# Tuning a minibinder against a bacterial nuclease-like protein

A glutamate on a target loop, approached by several binder side chains at once, is the most distinctive residue of this site. Nearby lie nonpolar residues and another acidic loop. The target is a bacterial PD-(D/E)XK endonuclease-like domain-containing protein, and the binder is a helical, 91-residue minibinder.

Target sequence: MMDFNSTESFSGRISALVDIGLRKVRDEQSPRTYLGASRLGVACERALQFEYAQAPVDPGRETQGRILRIFERGHVMEDCMLNWLEKAGFTVLTRNEVGEQFGFSAVDERLQGHVDGVIVSGPEGFVYPALWEHKCLGAKSWRDLEKHRLAKSKPVYAAQVAIYQAYLGLHEAPALFTALNADTMDIYAELVPYNGELAQRMSDRAVKIILATDAGELLPRSFLDEEHWECRMCAWRNRCWTSGEATG

Starting binder: SFDFLKSEVKENLGDNKEIMKVFNKYIDLAQRLLEGDEPVTKEDLKELRRIFKKLAKLVKKEGASDVLNLLEFKYSRVSNALEIKYEKNQQ

Structure prediction before any mutation:
Amino acid sequence: MMDFNSTESFSGRISALVDIGLRKVRDEQSPRTYLGASRLGVACERALQFEYAQAPVDPGRETQGRILRIFERGHVMEDCMLNWLEKAGFTVLTRNEVGEQFGFSAVDERLQGHVDGVIVSGPEGFVYPALWEHKCLGAKSWRDLEKHRLAKSKPVYAAQVAIYQAYLGLHEAPALFTALNADTMDIYAELVPYNGELAQRMSDRAVKIILATDAGELLPRSFLDEEHWECRMCAWRNRCWTSGEATG
Amino acid sequence: SFDFLKSEVKENLGDNKEIMKVFNKYIDLAQRLLEGDEPVTKEDLKELRRIFKKLAKLVKKEGASDVLNLLEFKYSRVSNALEIKYEKNQQ
Repeated sequence: MMDFNSTESFSGRISALVDIGLRKVRDEQSPRTYLGASRLGVACERALQFEYAQAPVDPGRETQGRILRIFERGHVMEDCMLNWLEKAGFTVLTRNEVGEQFGFSAVDERLQGHVDGVIVSGPEGFVYPALWEHKCLGAKSWRDLEKHRLAKSKPVYAAQVAIYQAYLGLHEAPALFTALNADTMDIYAELVPYNGELAQRMSDRAVKIILATDAGELLPRSFLDEEHWECRMCAWRNRCWTSGEATG
Repeated sequence: SFDFLKSEVKENLGDNKEIMKVFNKYIDLAQRLLEGDEPVTKEDLKELRRIFKKLAKLVKKEGASDVLNLLEFKYSRVSNALEIKYEKNQQ
């Protein structure tokens, strides 16, 4: 509790040191050169374009250290969920013959998806092989998912599942989608049938974003004005709206 | 089935002897592994990846972007199916 003559708390000082270290590690990583398929369901295509192009974010919109820790939590909990599925009798393929995370590459390696796993066998009553995707959610988000199910509650994740099923040829069995409640450790599970129409839309969207960005062309704005709630939360809000381009 | 892929490669790149040679080798290996009764080995998976990477590079050099996209899509599905077959052989 003690903060000797500072407006900053001791906990705040520790967090700042952690954040500096985490950002240093992240900044030393090579920039990604591909569009991530997991994000294709996001409403604003121009935001995805900025993400793919690695456009500088607005000042003050850099990824906070807390968010980096949340990402790490998700990775750790995914490893836990894998272990629990295996203890339950599922066999899950997560890495290929050279030890790389399982996934796919498309559009001359400019679109990539990395899957949590492919369930190749397990208990009776399930159809194999099936895509497995996992998320770790805060309690409120988890309860919304439980109440409304994947397609309504988490359309971005539904889009991710669909395009992954298409590219990996896992469309003949429903995907197993699991979500862990970060507060309670409750497990949500849903069998997600293949949505071929959604998969096609996401593939077409990916190609459009990649080709436009590579050609130096900025896609139209997705919303009428910058006060739309998604624009208010967008890391590229100023960049998007100072360009003077009309909305699409 | 590889019929659509074969048709597209021949129509757009059929005059390129090196591409056709590598493509036919890729298809022959992929079909043998998918359809054969013999276990898929780790070496088979590595060889298929190697041949595919060579093929993709040649097709990219020719600027045949639509064919390259089709090759990548089909390879993703073939590779996944063979990885699953390999894993089942190990159970």

Every structure and binding outcome here is a computer prediction, not a measurement. Each round mutates the incumbent, the best design so far, and is compared with it. Mutated residues always belong to the binder, and the residues they touch to the target.

## Around the target's Glu97

Q: What do lysine in place of Arg49 and arginine in place of Glu83 do? Arg49, on helix 3, forms a salt bridge with Glu97. Glu83, on helix 4, touches Asn96 and Phe102 and hydrogen-bonds to Glu97's backbone, close to its negative charge.

A: Predicted binding is much weaker. Arg83 gains a salt bridge to Glu97, but Lys49 has no stable partner and the binder's Leu45 loses Glu97. Moving the bridge may be a poor trade, though neither mutation is isolated.

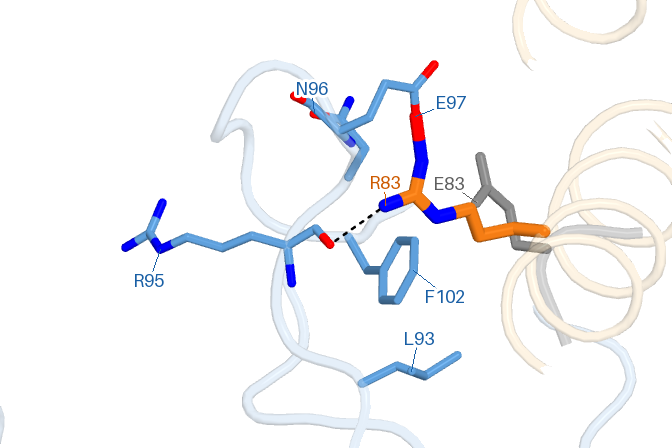
Arginine in place of Glu83 near Asn96, Glu97 and Phe102, with the old side chain gray, the new one orange and target residues blue. Throughout, dashed lines are the polar contacts of just the one model drawn; the text follows the consensus of the predictions, so the two can differ.

Q: What about threonine in place of Lys42, which rests on Glu97, with glutamate in place of Lys88, which grazes Val120?

A: The pair is predicted to impair binding severely. Neither new residue keeps a target contact. Removing positive charges near an acidic site could contribute, but the blame cannot be divided.

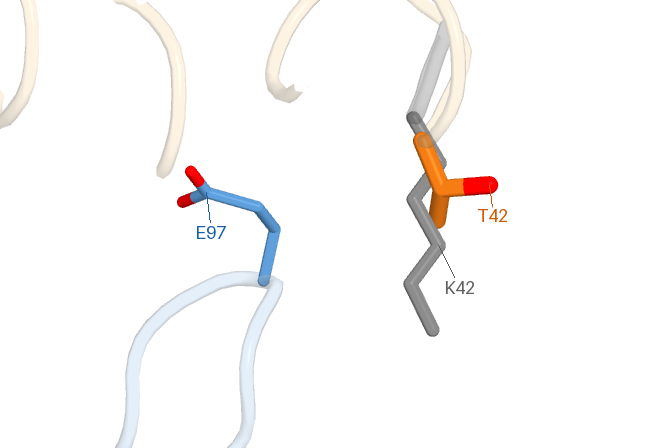
Threonine in place of Lys42, with the target's Glu97.

## The middle of helix 4

Q: Asn80 touches Phe102 and Leu168 and hydrogen-bonds to the latter's backbone. How does leucine in place of Asn80 fare?

A: Predicted binding is stronger, and this becomes the incumbent. Leu80 gives up the hydrogen bond but adds Val118 and Leu170 to its partners. It probably fits this nonpolar patch better than the short, polar asparagine.

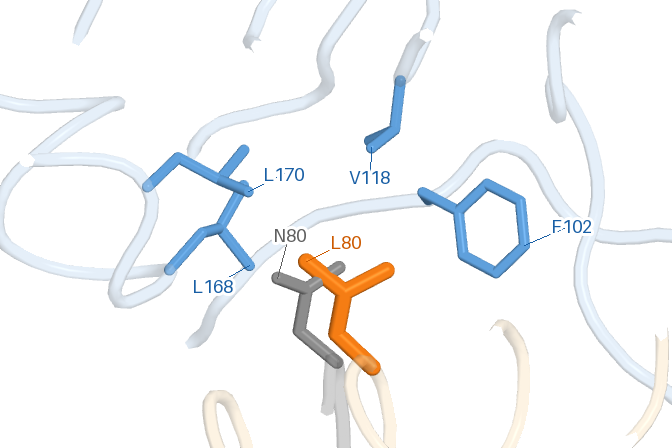
Leucine in place of Asn80, among the target's Phe102, Val118, Leu168 and Leu170.

Q: Next come valine in place of Ile19, off the interface on helix 2, and asparagine in place of Ser76, which lies against Phe104. What follows?

A: The result is a predicted gain, and both are carried forward. Asn76 keeps Phe104 and hydrogen-bonds to the backbone of Ser105, while Val19 stays clear of the target. The new bond is a plausible cause, although the mutations are never separated.

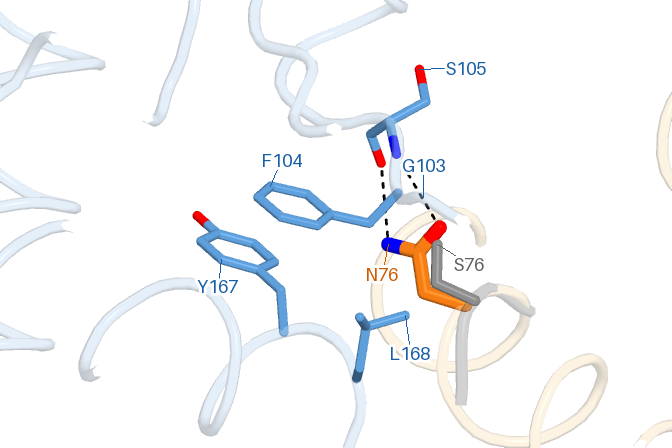
Asparagine in place of Ser76, beside the target's Phe104 and Ser105.

## The two ends of helix 4

Q: Glu72 touches Ala106 and Asp108 and hydrogen-bonds to the backbone of Val107, Asp108 and Glu109, despite the like charge nearby. Glu87 lies on Thr91 and Leu93. What happens with arginine in place of Glu72 and leucine in place of Glu87?

A: Predicted binding is sharply reduced. Leu87 adds Val120 and Arg72 forms a salt bridge with Glu109, but position 72's backbone bonds vanish, and the binder's Lys60 and Leu68 lose Asp108. The weakened hold on this loop is the likelier cause.

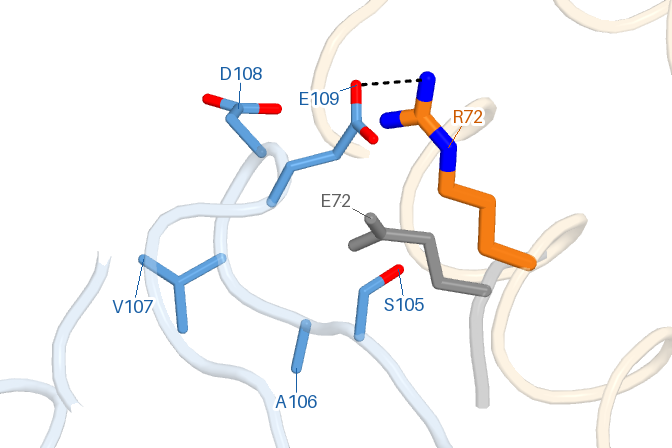
Arginine in place of Glu72, at the target's Ser105 to Glu109.

Q: And tyrosine in place of Glu72 alone, at those same backbone bonds?

A: This is predicted to be damaging. Tyr72 touches Ser105 and hydrogen-bonds to Glu109, but the backbone bonds are gone. A carboxylate can accept bonds from successive backbone NH groups, which tyrosine presumably cannot match.

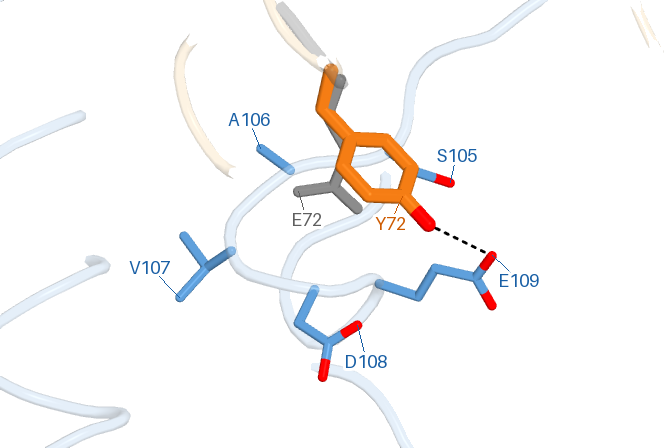
Tyrosine in place of Glu72, near the target's Ser105 and Glu109.

Q: What does tryptophan in place of Glu87 do over Thr91 and Leu93?

A: It is predicted to improve binding and joins the incumbent. Trp87 keeps both contacts and reaches Val120. A broad ring likely covers this largely nonpolar strand surface better than a charged side chain.

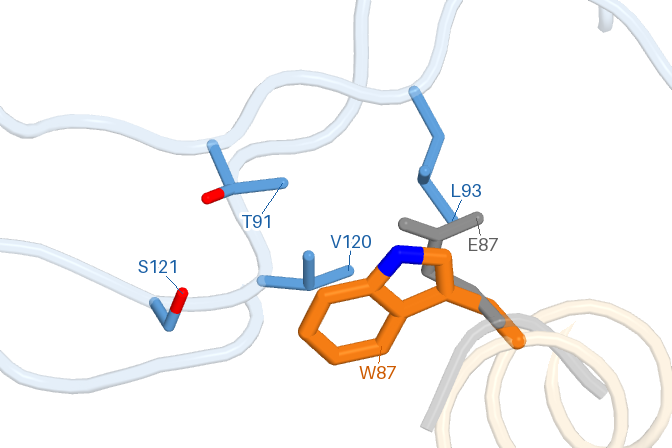
Tryptophan in place of Glu87, over the target's Thr91, Leu93 and Val120.

## The Glu97 loop and neighboring strands

Q: Lys46, on helix 3, only brushes Glu97 and Val98. Does glutamate in place of Lys46 matter?

A: Predicted binding is essentially unchanged, so the incumbent stays. Glu46 is just as peripheral, probably too loosely engaged for its charge to count.

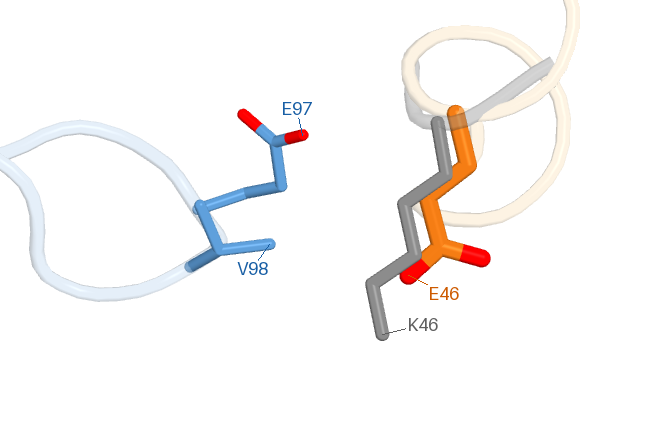
Glutamate in place of Lys46, near the target's Glu97 and Val98.

Q: How about methionine in place of Ile84, which sits against Val120 and Pro129?

A: The mutation is predicted to be tolerated, without displacing the incumbent. Met84 has the same partners, suggesting that either nonpolar shape serves.

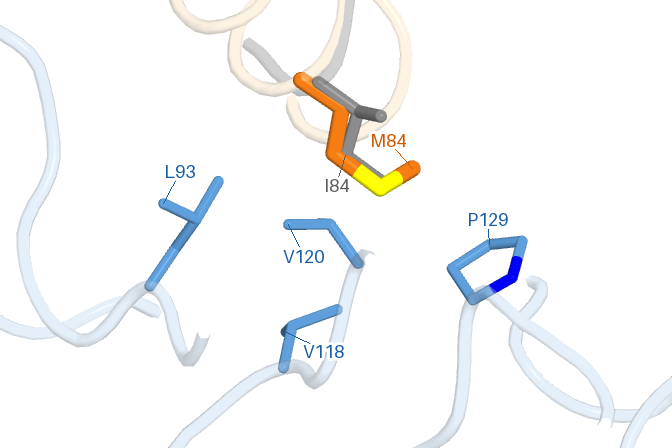
Methionine in place of Ile84, with the target's Val120 and Pro129.

Q: Glu83 touches Asn96 and Phe102, near Glu97's charge. What comes of aspartate in place of Glu83?

A: There is no clear predicted gain or loss, and Glu83 stays. Asp83 loses Asn96, apparently a dispensable contact, while the binder's Arg49 switches its salt bridge from Glu97 to Glu100.

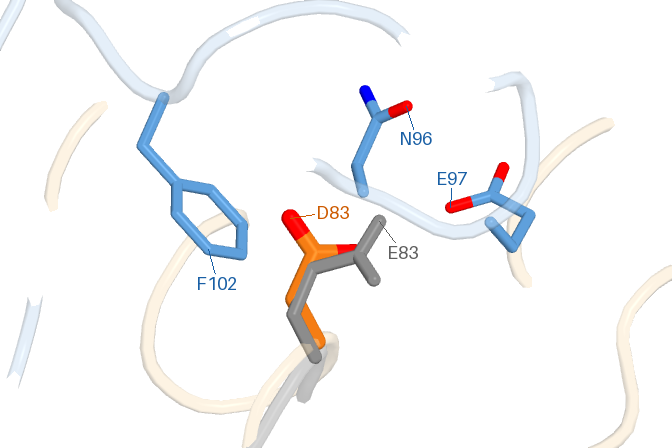
Aspartate in place of Glu83, near the target's Asn96, Glu97 and Phe102.

Q: Trp87 covers Thr91, Leu93 and Val120. What about phenylalanine in place of Trp87?

A: Predicted binding holds level, and tryptophan is retained. Phe87 reaches the same residues, so a smaller aromatic ring seems sufficient.

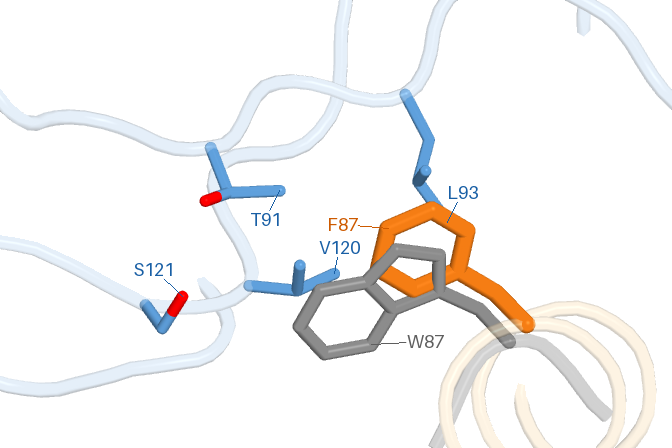
Phenylalanine in place of Trp87, over the target's Thr91, Leu93 and Val120.

## The patch around the target's Leu168

Q: Leu80 contacts Phe102, Val118, Leu168 and Leu170, while Tyr26 is off the interface. How do glutamine in place of Leu80 and phenylalanine in place of Tyr26 fare?

A: The pair is predicted to be tolerated but is not adopted. Phe26 makes no lasting target contact, and Gln80 keeps only Phe102 and Leu168. Leucine's extra contacts therefore seem inessential here, so they may not fully explain its earlier advantage.

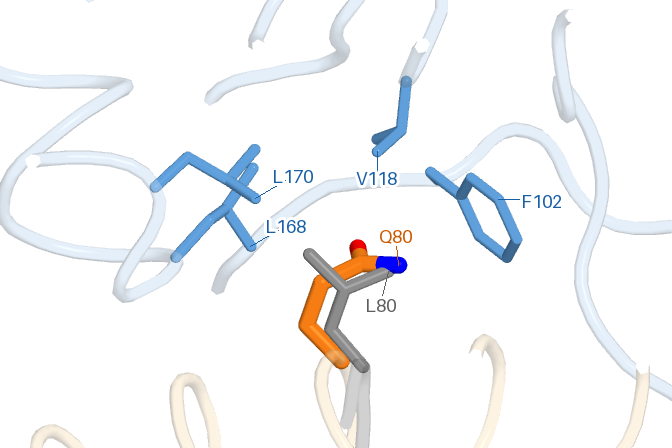
Glutamine in place of Leu80, with the target's Phe102, Val118, Leu168 and Leu170.

Q: What about valine in place of Leu80 in that patch, with aspartate in place of Phe73, which leans on Tyr167?

A: Predicted binding is about the same, leaving the incumbent standing. Val80 retains Leu168 and Leu170, and Asp73 merely skims Ala106 and Tyr167. The contacts do not explain why thinner packing goes unpenalized.

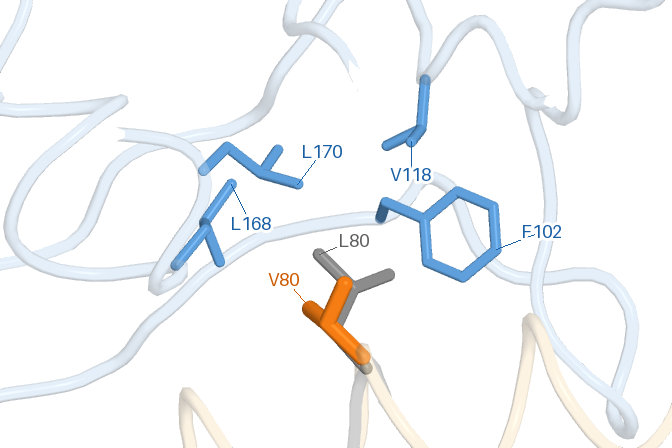
Valine in place of Leu80, near the target's Leu168 and Leu170.

## The loops around the site

Q: Glu72 holds the backbone from Val107 to Glu109, an acidic stretch. What does lysine in place of Glu72 do?

A: It brings a large predicted loss. Lys72 forms a salt bridge with Glu109, but the backbone bonds disappear, as does the binder's packing on Asp108. As with arginine, complementary charge apparently cannot replace those bonds.

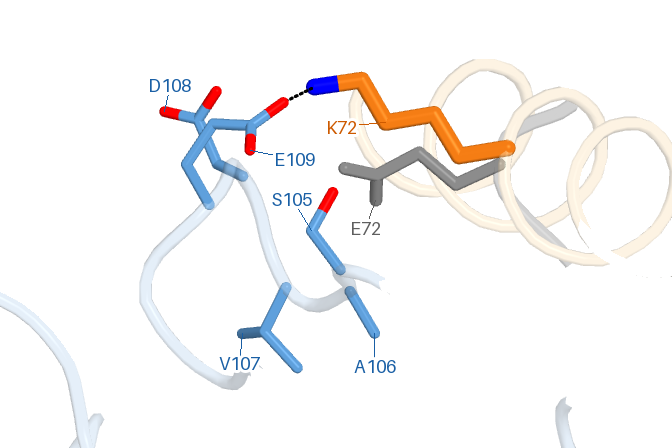
Lysine in place of Glu72, beside the target's Asp108 and Glu109.

Q: Leu45 rests on Glu97, and Arg77 touches Leu168 and Gly169 while hydrogen-bonding to Ala166's backbone. What follows from lysine in place of Leu45 and phenylalanine in place of Arg77?

A: Predicted binding barely moves, and neither is kept. Lys45 bridges to Glu97 as the binder's Arg49 shifts to Glu100, and Phe77 trades the hydrogen bond for contact with Tyr167. These exchanges may roughly cancel.

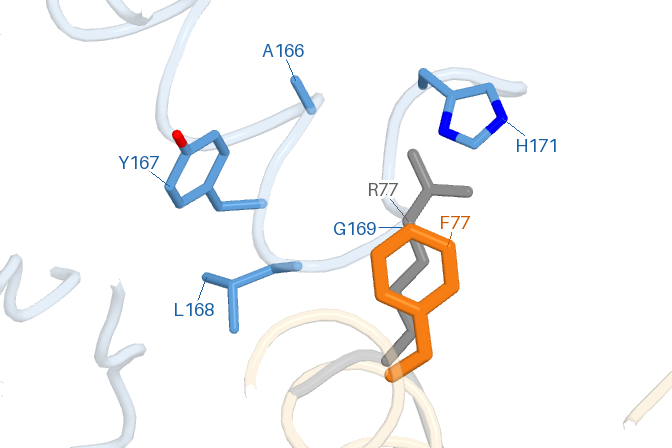
Phenylalanine in place of Arg77, near the target's Ala166 to Gly169.

Q: How does serine in place of Glu83 fare, given the glutamate's contacts with Asn96 and Phe102 and its closeness to Glu97?

A: It is predicted to be neutral, so the incumbent remains. Ser83 touches only Phe102. Removing the like charge brings no evident benefit, suggesting that the repulsion costs little.

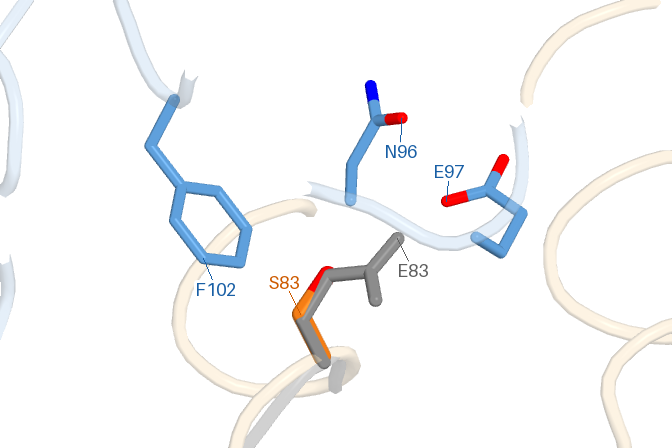
Serine in place of Glu83, near the target's Asn96, Glu97 and Phe102.

Q: What about methionine in place of Lys46, at the fringe of Glu97 and Val98, with threonine in place of Trp87, which spans Thr91, Leu93 and Val120?

A: Predicted binding is weaker, and the pair is dropped. Met46 remains marginal, while Thr87 reaches only Leu93. Since position 46 tolerated a charge reversal, the lost coverage at 87 is the likelier cause.

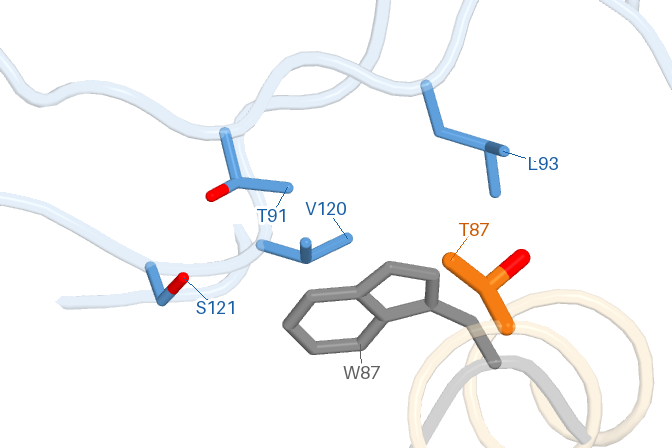
Threonine in place of Trp87, with the target's Thr91, Leu93 and Val120.

## The whole interface

The best design carries valine in place of Ile19, asparagine in place of Ser76, leucine in place of Asn80 and tryptophan in place of Glu87. Its predicted binding is far stronger than the starting binder's, and its interface is modelled with confidence.

Final binder: SFDFLKSEVKENLGDNKEVMKVFNKYIDLAQRLLEGDEPVTKEDLKELRRIFKKLAKLVKKEGASDVLNLLEFKYNRVSLALEIKYWKNQQ

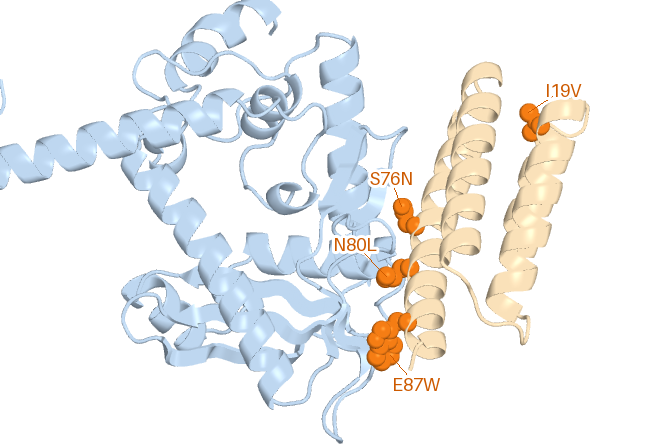
The final complex, target pale blue and binder pale orange, with side chains that differ from the start as orange spheres.

## What this target wants

The predictions favor a binder anchored through helix 4. They favor glutamate at 72, bonded to the target's backbone from Val107 to Glu109, and an aromatic ring at 87 over the target's Thr91, Leu93 and Val120. Leucine suits 80, although glutamine and valine are tolerated in paired mutations. Asparagine at 76, reaching the backbone of the target's Ser105, is favored in the company of Val19. Position 84 accepts isoleucine or methionine, 46 accepts either charge, and 83 accepts shorter polar side chains.

The predictions also favor keeping the binder's Lys42 and Arg49 by the target's Glu97, though that evidence comes from paired mutations. They argue against shrinking 87 to threonine and, most consistently, against trading the backbone bonds at 72 for a positive charge or a tyrosine ring.